User: What chemical problem does this site pose for an antibody?

Expert: The target, a secretion system C-terminal sorting domain-containing protein from Bacteroidales, presents strands and loops that mix hydrophobic side chains with charges of both signs. A binder must cover the former while accommodating the latter. All structures and outcomes here are computed, not measured.

User: Here are the sequences, numbered sequentially along each chain.

Target: MEKNIQIYPNPTKGRLKVEIAGYENSDRCILRIYNASGQQIFSTHATSSRTELDLSSRANGIYILYISLNDRETTWKIIKK

Starting antibody Fv: VH: EVQLVESGGGLVQPGGSLRLSCAASGFIVNIDPMHWVRQAPGKGLEWVASITPVVGKTYYADSVKGRFTISADTSKNTAYLQMNSLRAEDTAVYYCARMDISGPNNAMDYWGQGTLVTVSS VL: DIQMTQSPSSLSASVGDRVTITCRASQSISNELAWYQQKPGKAPKLLIYSASSLQSGVPSRFSGSRSGTDFTLTISSLQPEDFATYYCQQLYYERSFTFGQGTKVEIK

Co-folded model of the target and the binder:
């Protein structure tokens, strides 16, 4: 089934959501965030169609959100202001 | 102004090696993915490899896996393609391109002018 | 790998004609498709991203659309400068970033 990923808000003040349209309980979805220095600052598994991520305690700047959804890997630029 | 300039192309024998460079200006080679795309004479475009420099994440087309290595040196604002065990079918113009992943745009929005690699006896 | 099948492989048209080029993906790629224009001896130029979004600086006579796995590039009124080869590219699976075979547009 077609899966669509939306990430918002971007830019964010710290909190953002990853929504996966077409999410199924059998899906395997890993979310990782890296800072601009390439350090992984956290990793989690999606357990539903919506995952909240919180960068409120992190410095302003650009982050990389890496999403592995089953066999699909995608990379997203996140702007924290 | 964003610019990408490829260099390092030339004539090389089968089994040989060549290193291509893609010097960037007008943006920082760090977060946006960088790609190599080739085009054999009279043929279409073929994606070859990509790297997300800040994390070192790489992907390769099956046709080049094990022979080609993409890399980046962020201090020189440059991406590279190391090509080993070259074959005649690797003969092509090699382009580098930037992929902008900000917001909804995830296409190759800037391309270099290409560098010709000829693999021939 | 995702196959991108472009049609036609070539076409001839007159200035002012409406031209359509089709690209079919072998499986769902959502809206993650781009269209490029390439003139002889030049690098490709991005026209359309996300299936239907017009890149900045591209004339409004270019448009893109999606129906399922079928994607269409339309030139509403062909101009002499539109002589080129056009490529679609899927950007859904990062491990392949596959291009279509190309469509050569010739101006009568």
């Amino acid at each position: 089934m077609e899966k669509n990923i939306q990430i918002y808000p971007n830019p964010t003040k710290g909190r953002l959501k990853v929504e996966i349209a077409g999410y199924e309980n059998s899906d395997r979805c890993i979310l990782r965030i890296y800072n601009a220095s390439g350090q992984q600052i956290f990793s989690t598994h999606a357990t539903s169609s919506r995952t909240e991520l919180d960068l409120s305690s992190r410095a302003n700047g650009i982050y990389i959100l890496y999403i592995s959804l089953n066999d699909r890997e995608t990379t997203w630029k996140i702007i924290k202001k | 102004e964003v610019q990408l300039v490829e260099s390092g192309g030339g004539l090389v024998q089968p089994g040989g090696s060549l290193r291509l460079s893609c010097a960037a200006s007008g943006f920082i080679v760090n977060i946006d993915p960088m790609h190599w795309v080739r085009q054999a004479p009279g043929k279409g475009l073929e994606w070859v490899a990509s790297i997300t420099p800040v994390v070192g994440k790489t992907y390769y087309a099956d046709s080049v896996k094990g022979r080609f290595t993409i890399s980046a040196d962020t201090s020189k604002n440059t991406a590279y393609l190391q090509m080993n065990s070259l074959r005649a079918e690797d003969t092509a113009v090699y382009y580098c391109a930037r992929m902008d992943i900000s917001g909804p745009n995830n296409a190759m929005d800037y391309w270099g002018q290409g560098t010709l690699v000829t693999v021939s006896s | 790998d995702i196959q991108m099948t472009q049609s036609p492989s070539s076409l001839s048209a007159s200035v002012g004609d409406r031209v359509t080029i089709t690209c079919r993906a072998s499986q769902s790629i959502s809206n993650e498709l781009a269209w490029y224009q390439q003139k002889p001896g030049k690098a490709p130029k991005l026209l359309i991203y996300s299936a239907s979004s017009l890149q900045s600086g591209v004339p409004s006579r270019f448009s893109g659309s999606r129906s399922g796995t079928d994607f269409t590039l339309t030139i509403s009124s062909l101009q002499p400068e539109d002589f080129a080869t056009y490529y679609c590219q899927q950007l859904y699976y990062e491990r392949s970033f596959t291009f279509g075979q190309g469509t050569k547009v010739e101006i009568k």

What does light S30R do?

Expert: It ranks far worse than the start, which remains the working design. Light S30 lies against target E2 and hydrogen-bonds to N4. Arginine might seem to suit E2, but the variant cannot be placed reliably, so its contacts are unknown.

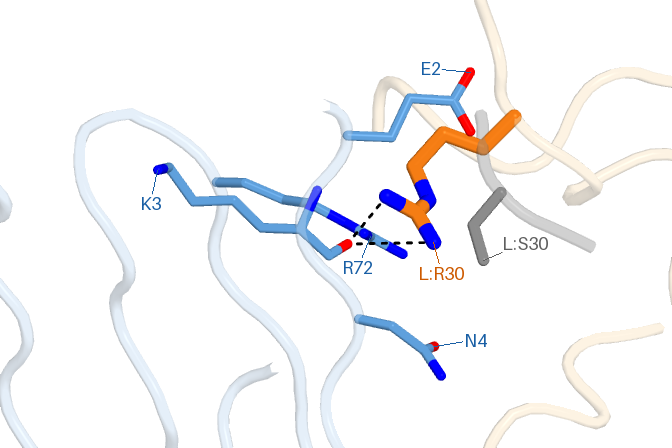
Light S30R near target E2, K3, N4 and R72, with the old side chain gray, the new one orange and target residues blue. The close-ups each come from a single predicted structure, whose polar contacts are dashed; a bond that most other predictions lack is treated as absent in the text.

User: And light S28E with light R95E?

Expert: The predicted effect is strongly negative, again without a trustworthy pose. Light S28 hydrogen-bonds to target E2, and light R95 forms a salt bridge with target E73. Both mutations put an acid where an acid is the partner, so repulsion is plausible at either.

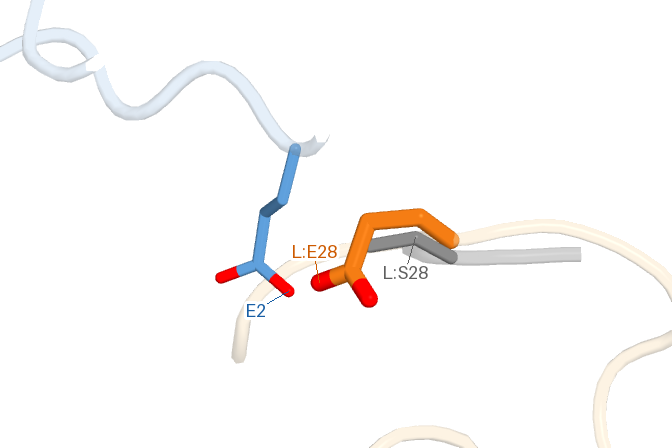
Light S28E near target E2, overlaid on the working design's pose.

User: What about heavy N106R?

Expert: It ranks better and becomes the working design. The asparagine in CDR-H3 has no lasting contact, whereas arginine reaches target T74 and W76. Heavy I101 also gains a backbone hydrogen bond with target K77. These gains apparently outweigh the nearby like charge of target R72 and the loss of other K77 contacts.

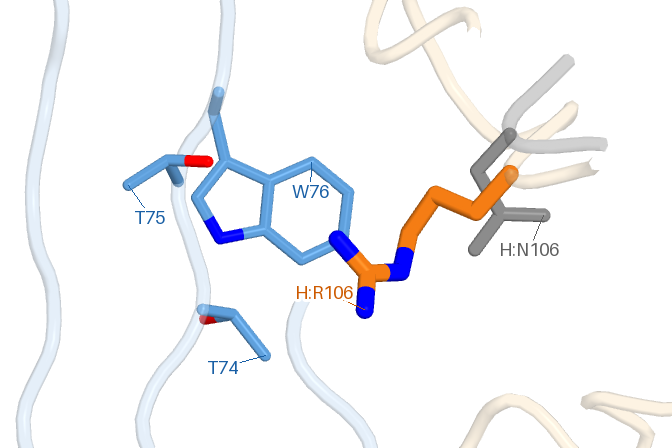
Heavy N106R beside target T74, T75 and W76.

User: How does light Y92D fare?

Expert: It is expected to hurt badly and is dropped. This CDR-L3 tyrosine rests on target R72 and hydrogen-bonds to R72 and the K3 backbone. Aspartate offers only a salt bridge to R72, while light E32 loses its own. Charge pairing seems a poor substitute for the ring.

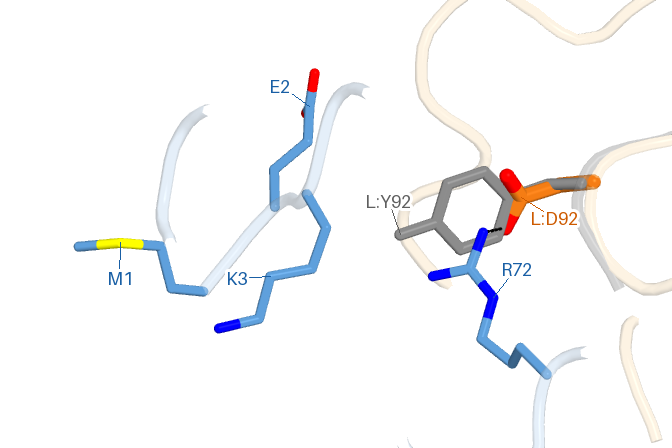
Light Y92D with target M1, E2, K3 and R72.

User: Next, heavy V55I with light E32A?

Expert: The pair ranks higher and is carried forward. Heavy 55, in CDR-H2, stays on target Y34 but leaves T75, and light A32 gives up the salt bridge to target R72. Heavy I31 and S102 regain their contacts with target K77. That bridge appears dispensable, though neither mutation can be credited alone.

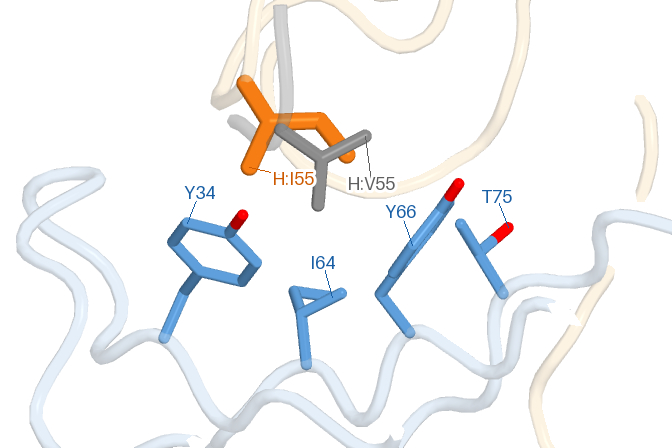
Heavy V55I among target Y34, I64, Y66 and T75.

User: What if heavy I55M comes with light S30H?

Expert: That variant ranks lower, so neither is kept. Methionine extends beyond target Y34 to I64 and Y66, while histidine touches target E2 and N4 but lacks serine's hydrogen bond to N4. Wider contact does not guarantee a gain, and either mutation could be responsible.

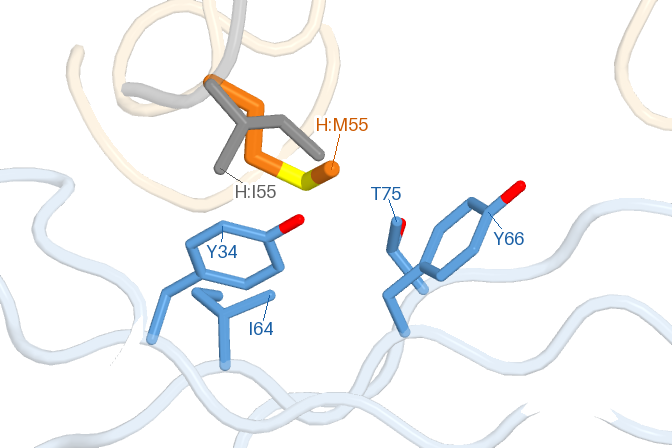
Heavy I55M with target Y34, I64, Y66 and T75.

User: Consider heavy I55V, R106F and M108F, plus light E94Y.

Expert: The ranking is about level, and the working design stands. Heavy V55 touches target Y34 and Y66. Heavy F106 keeps arginine's contact with target W76 but loses its hydrogen bond to the T75 backbone, while light Y94 gains one there and adds E73 to its T74 contact. Heavy 108 stays off the target. Gains and losses may cancel.

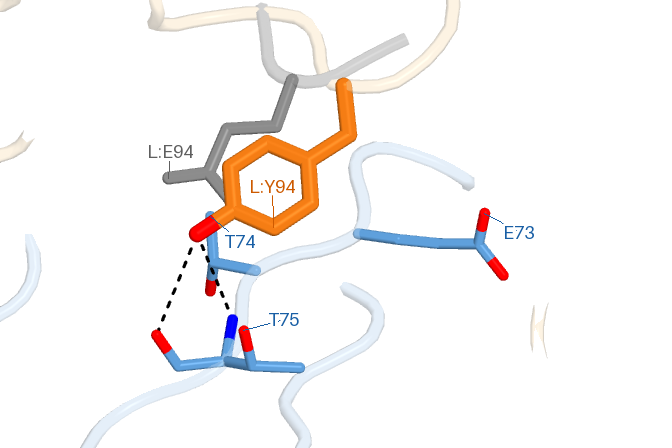
Light E94Y beside target E73, T74 and T75.

User: How about heavy I101F with light Y92R?

Expert: The predicted effect is sharply negative, and both are discarded. Heavy F101 still covers target T75, W76 and K77 but loses the backbone hydrogen bond. Light R92 keeps the bond to target K3 and loses all contact with R72, which may repel it. The blame cannot be divided.

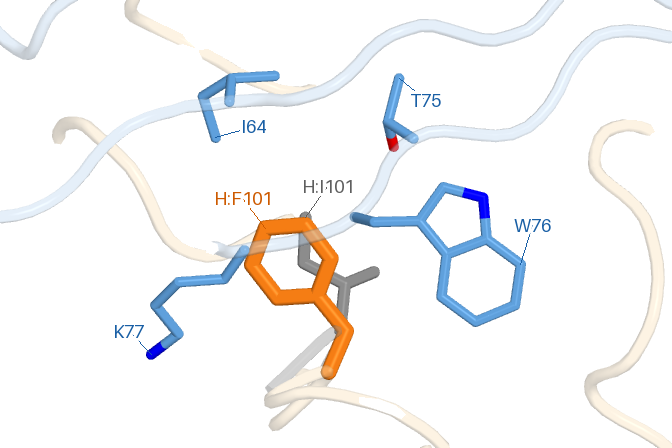
Heavy I101F against target I64, T75, W76 and K77.

User: And light Y92Q alone?

Expert: It ranks far lower and is set aside. Glutamine only grazes target K3 and T74, losing tyrosine's hold on K3 and R72, and heavy I101 and S102 lose hydrogen bonds to target K77. With acidic and neutral replacements both costly, the tyrosine itself probably matters.

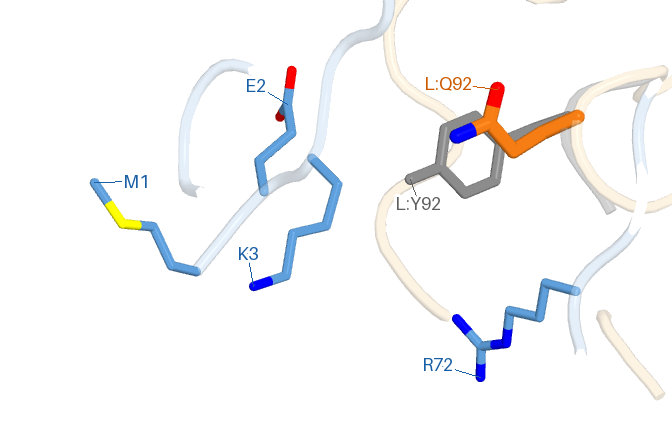
Light Y92Q near target M1, E2, K3 and R72.

User: What comes of heavy I31V with heavy T52I?

Expert: Together they are expected to help, and both join the working design. Valine in CDR-H1 preserves the contacts with target I62, I64 and K77. Isoleucine in CDR-H2 settles against target T75, which threonine only brushes. Better nonpolar packing there is a plausible reason, though untested separately.

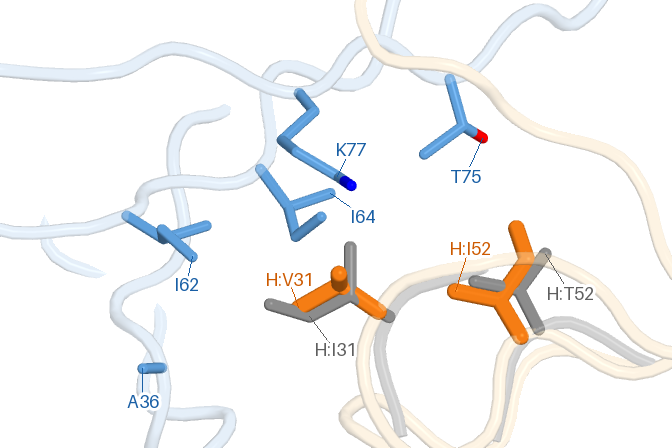
Heavy I31V and T52I with target A36, I62, I64, T75 and K77.

User: Now heavy V54S, I55L and P104S, with light S30L?

Expert: Little change is predicted, and none is adopted. Heavy S54 loosens valine's contact with target A36 and S37, while heavy L55 adds G38 and I64 to Y34, and heavy S104 moves closer to target W76. Light L30 touches target E2 and N4 without serine's hydrogen bonds, so those bonds seem replaceable, at least in this combination.

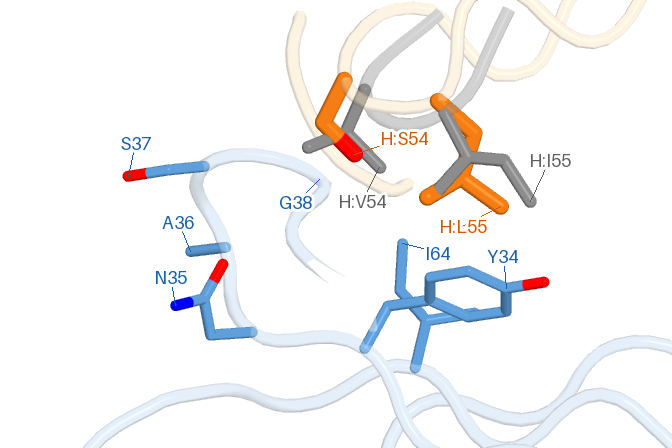
Heavy V54S and I55L beside target Y34, N35, A36, S37, G38 and I64.

User: What about heavy I28D, N30Q, S102Y and M108F?

Expert: This variant ranks better and takes over as the working design. Heavy Y102 trades serine's hydrogen bond to target K77 for one to the N10 backbone, and lies across N10, K77 and I79. Heavy Q30 retains the bond to target A36's backbone, while heavy 28 and 108 make no stable contact. The ring's broader coverage could explain the gain, but it is not isolated.

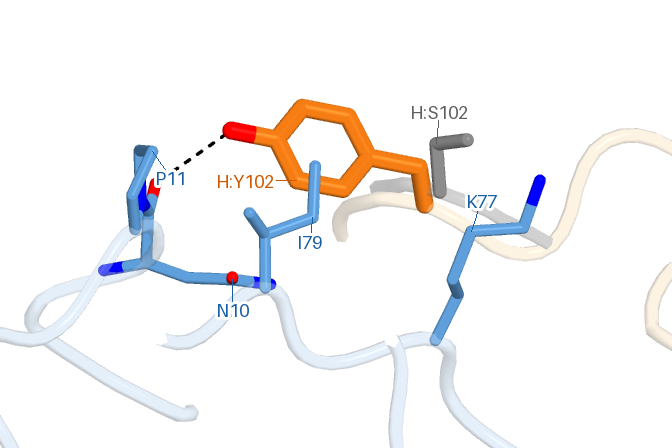
Heavy S102Y among target N10, P11, K77 and I79.

User: Does heavy K57L matter?

Expert: It ranks about the same, so lysine stays. Leucine keeps the contact with target Y66 and loses a salt bridge to E73, suggesting that this bridge contributes little.

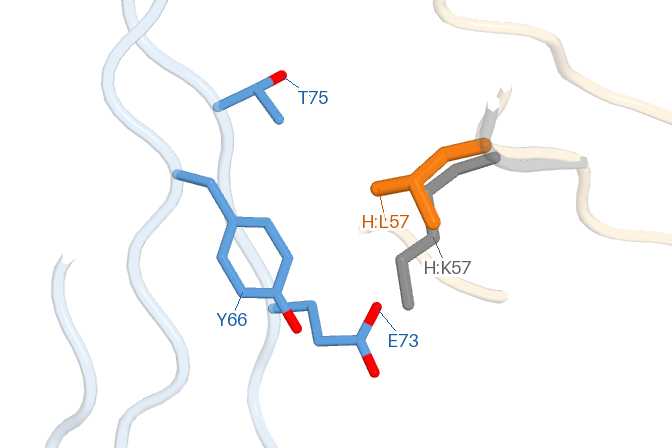
Heavy K57L near target Y66, E73 and T75.

User: And heavy Q30T?

Expert: The predicted effect is neutral, and glutamine remains. The shorter threonine loses the hydrogen bond to target A36's backbone. A new salt bridge between heavy D100 and target K77 may compensate.

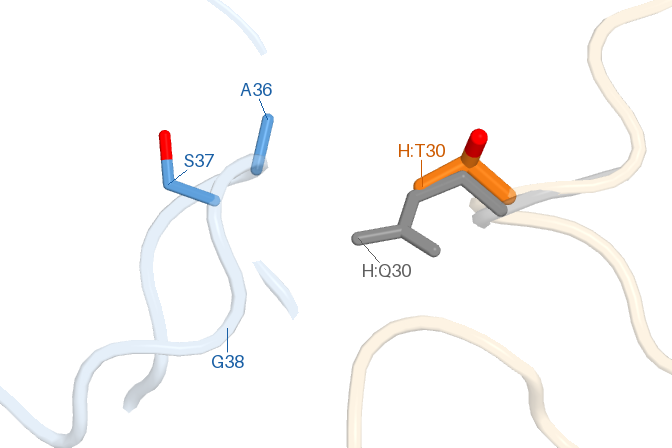
Heavy Q30T beside target A36, S37 and G38.

User: What does heavy I101V do?

Expert: Its rank is essentially unchanged, so isoleucine is retained. Valine preserves both the packing on target T75, W76 and K77 and the backbone hydrogen bond, so the extra carbon seems unnecessary.

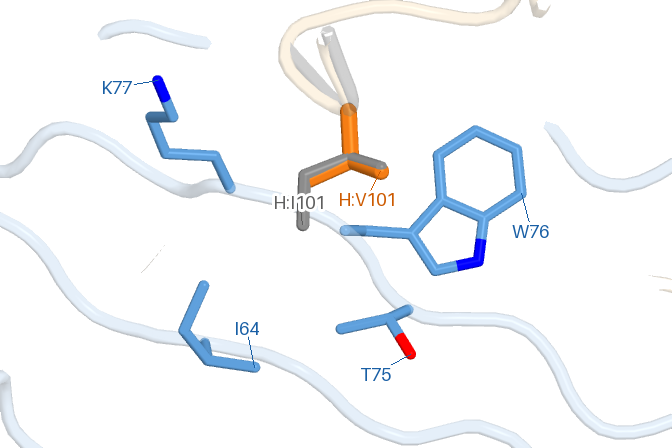
Heavy I101V against target I64, T75, W76 and K77.

User: Which design comes out best?

Expert: The working design, carrying heavy I28D, N30Q, I31V, T52I, V55I, S102Y, N106R and M108F, and light E32A. It ranks far better than the start, with a confidently modelled interface.

Final sequence: VH: EVQLVESGGGLVQPGGSLRLSCAASGFDVQVDPMHWVRQAPGKGLEWVASIIPVIGKTYYADSVKGRFTISADTSKNTAYLQMNSLRAEDTAVYYCARMDIYGPNRAFDYWGQGTLVTVSS VL: DIQMTQSPSSLSASVGDRVTITCRASQSISNALAWYQQKPGKAPKLLIYSASSLQSGVPSRFSGSRSGTDFTLTISSLQPEDFATYYCQQLYYERSFTFGQGTKVEIK

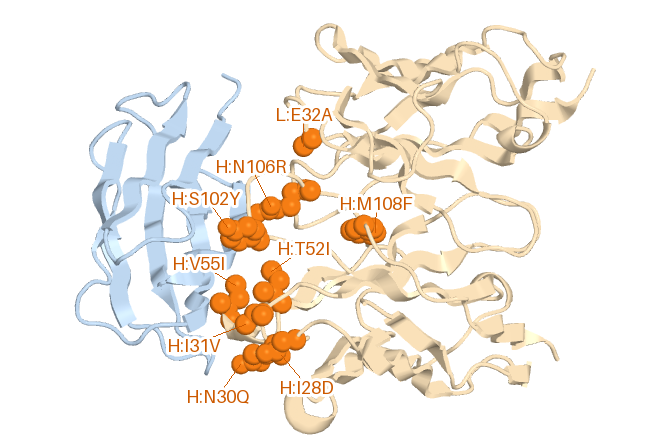
The final complex, target pale blue and binder pale orange, with side chains that differ from the start as orange spheres.

User: So what does this target want from a binder?

Expert: The predictions favor aliphatic side chains at heavy 31, 52, 55 and 101, covering target I62, Y34 and the T75 to K77 strand, with heavy 101 keeping its backbone hydrogen bond. The best design adds tyrosine at heavy 102 over target N10, K77 and I79, and a large side chain at heavy 106 against W76, with heavy D32 pairing with K77.

On the light chain, they favor tyrosine at 92 against target K3 and R72, and serines at 28 and 30 near E2. They argue against replacing light Y92, putting arginine at light 30, or placing glutamates at light 28 and 95 together. Salt bridges from light 32 and heavy 57 appear optional.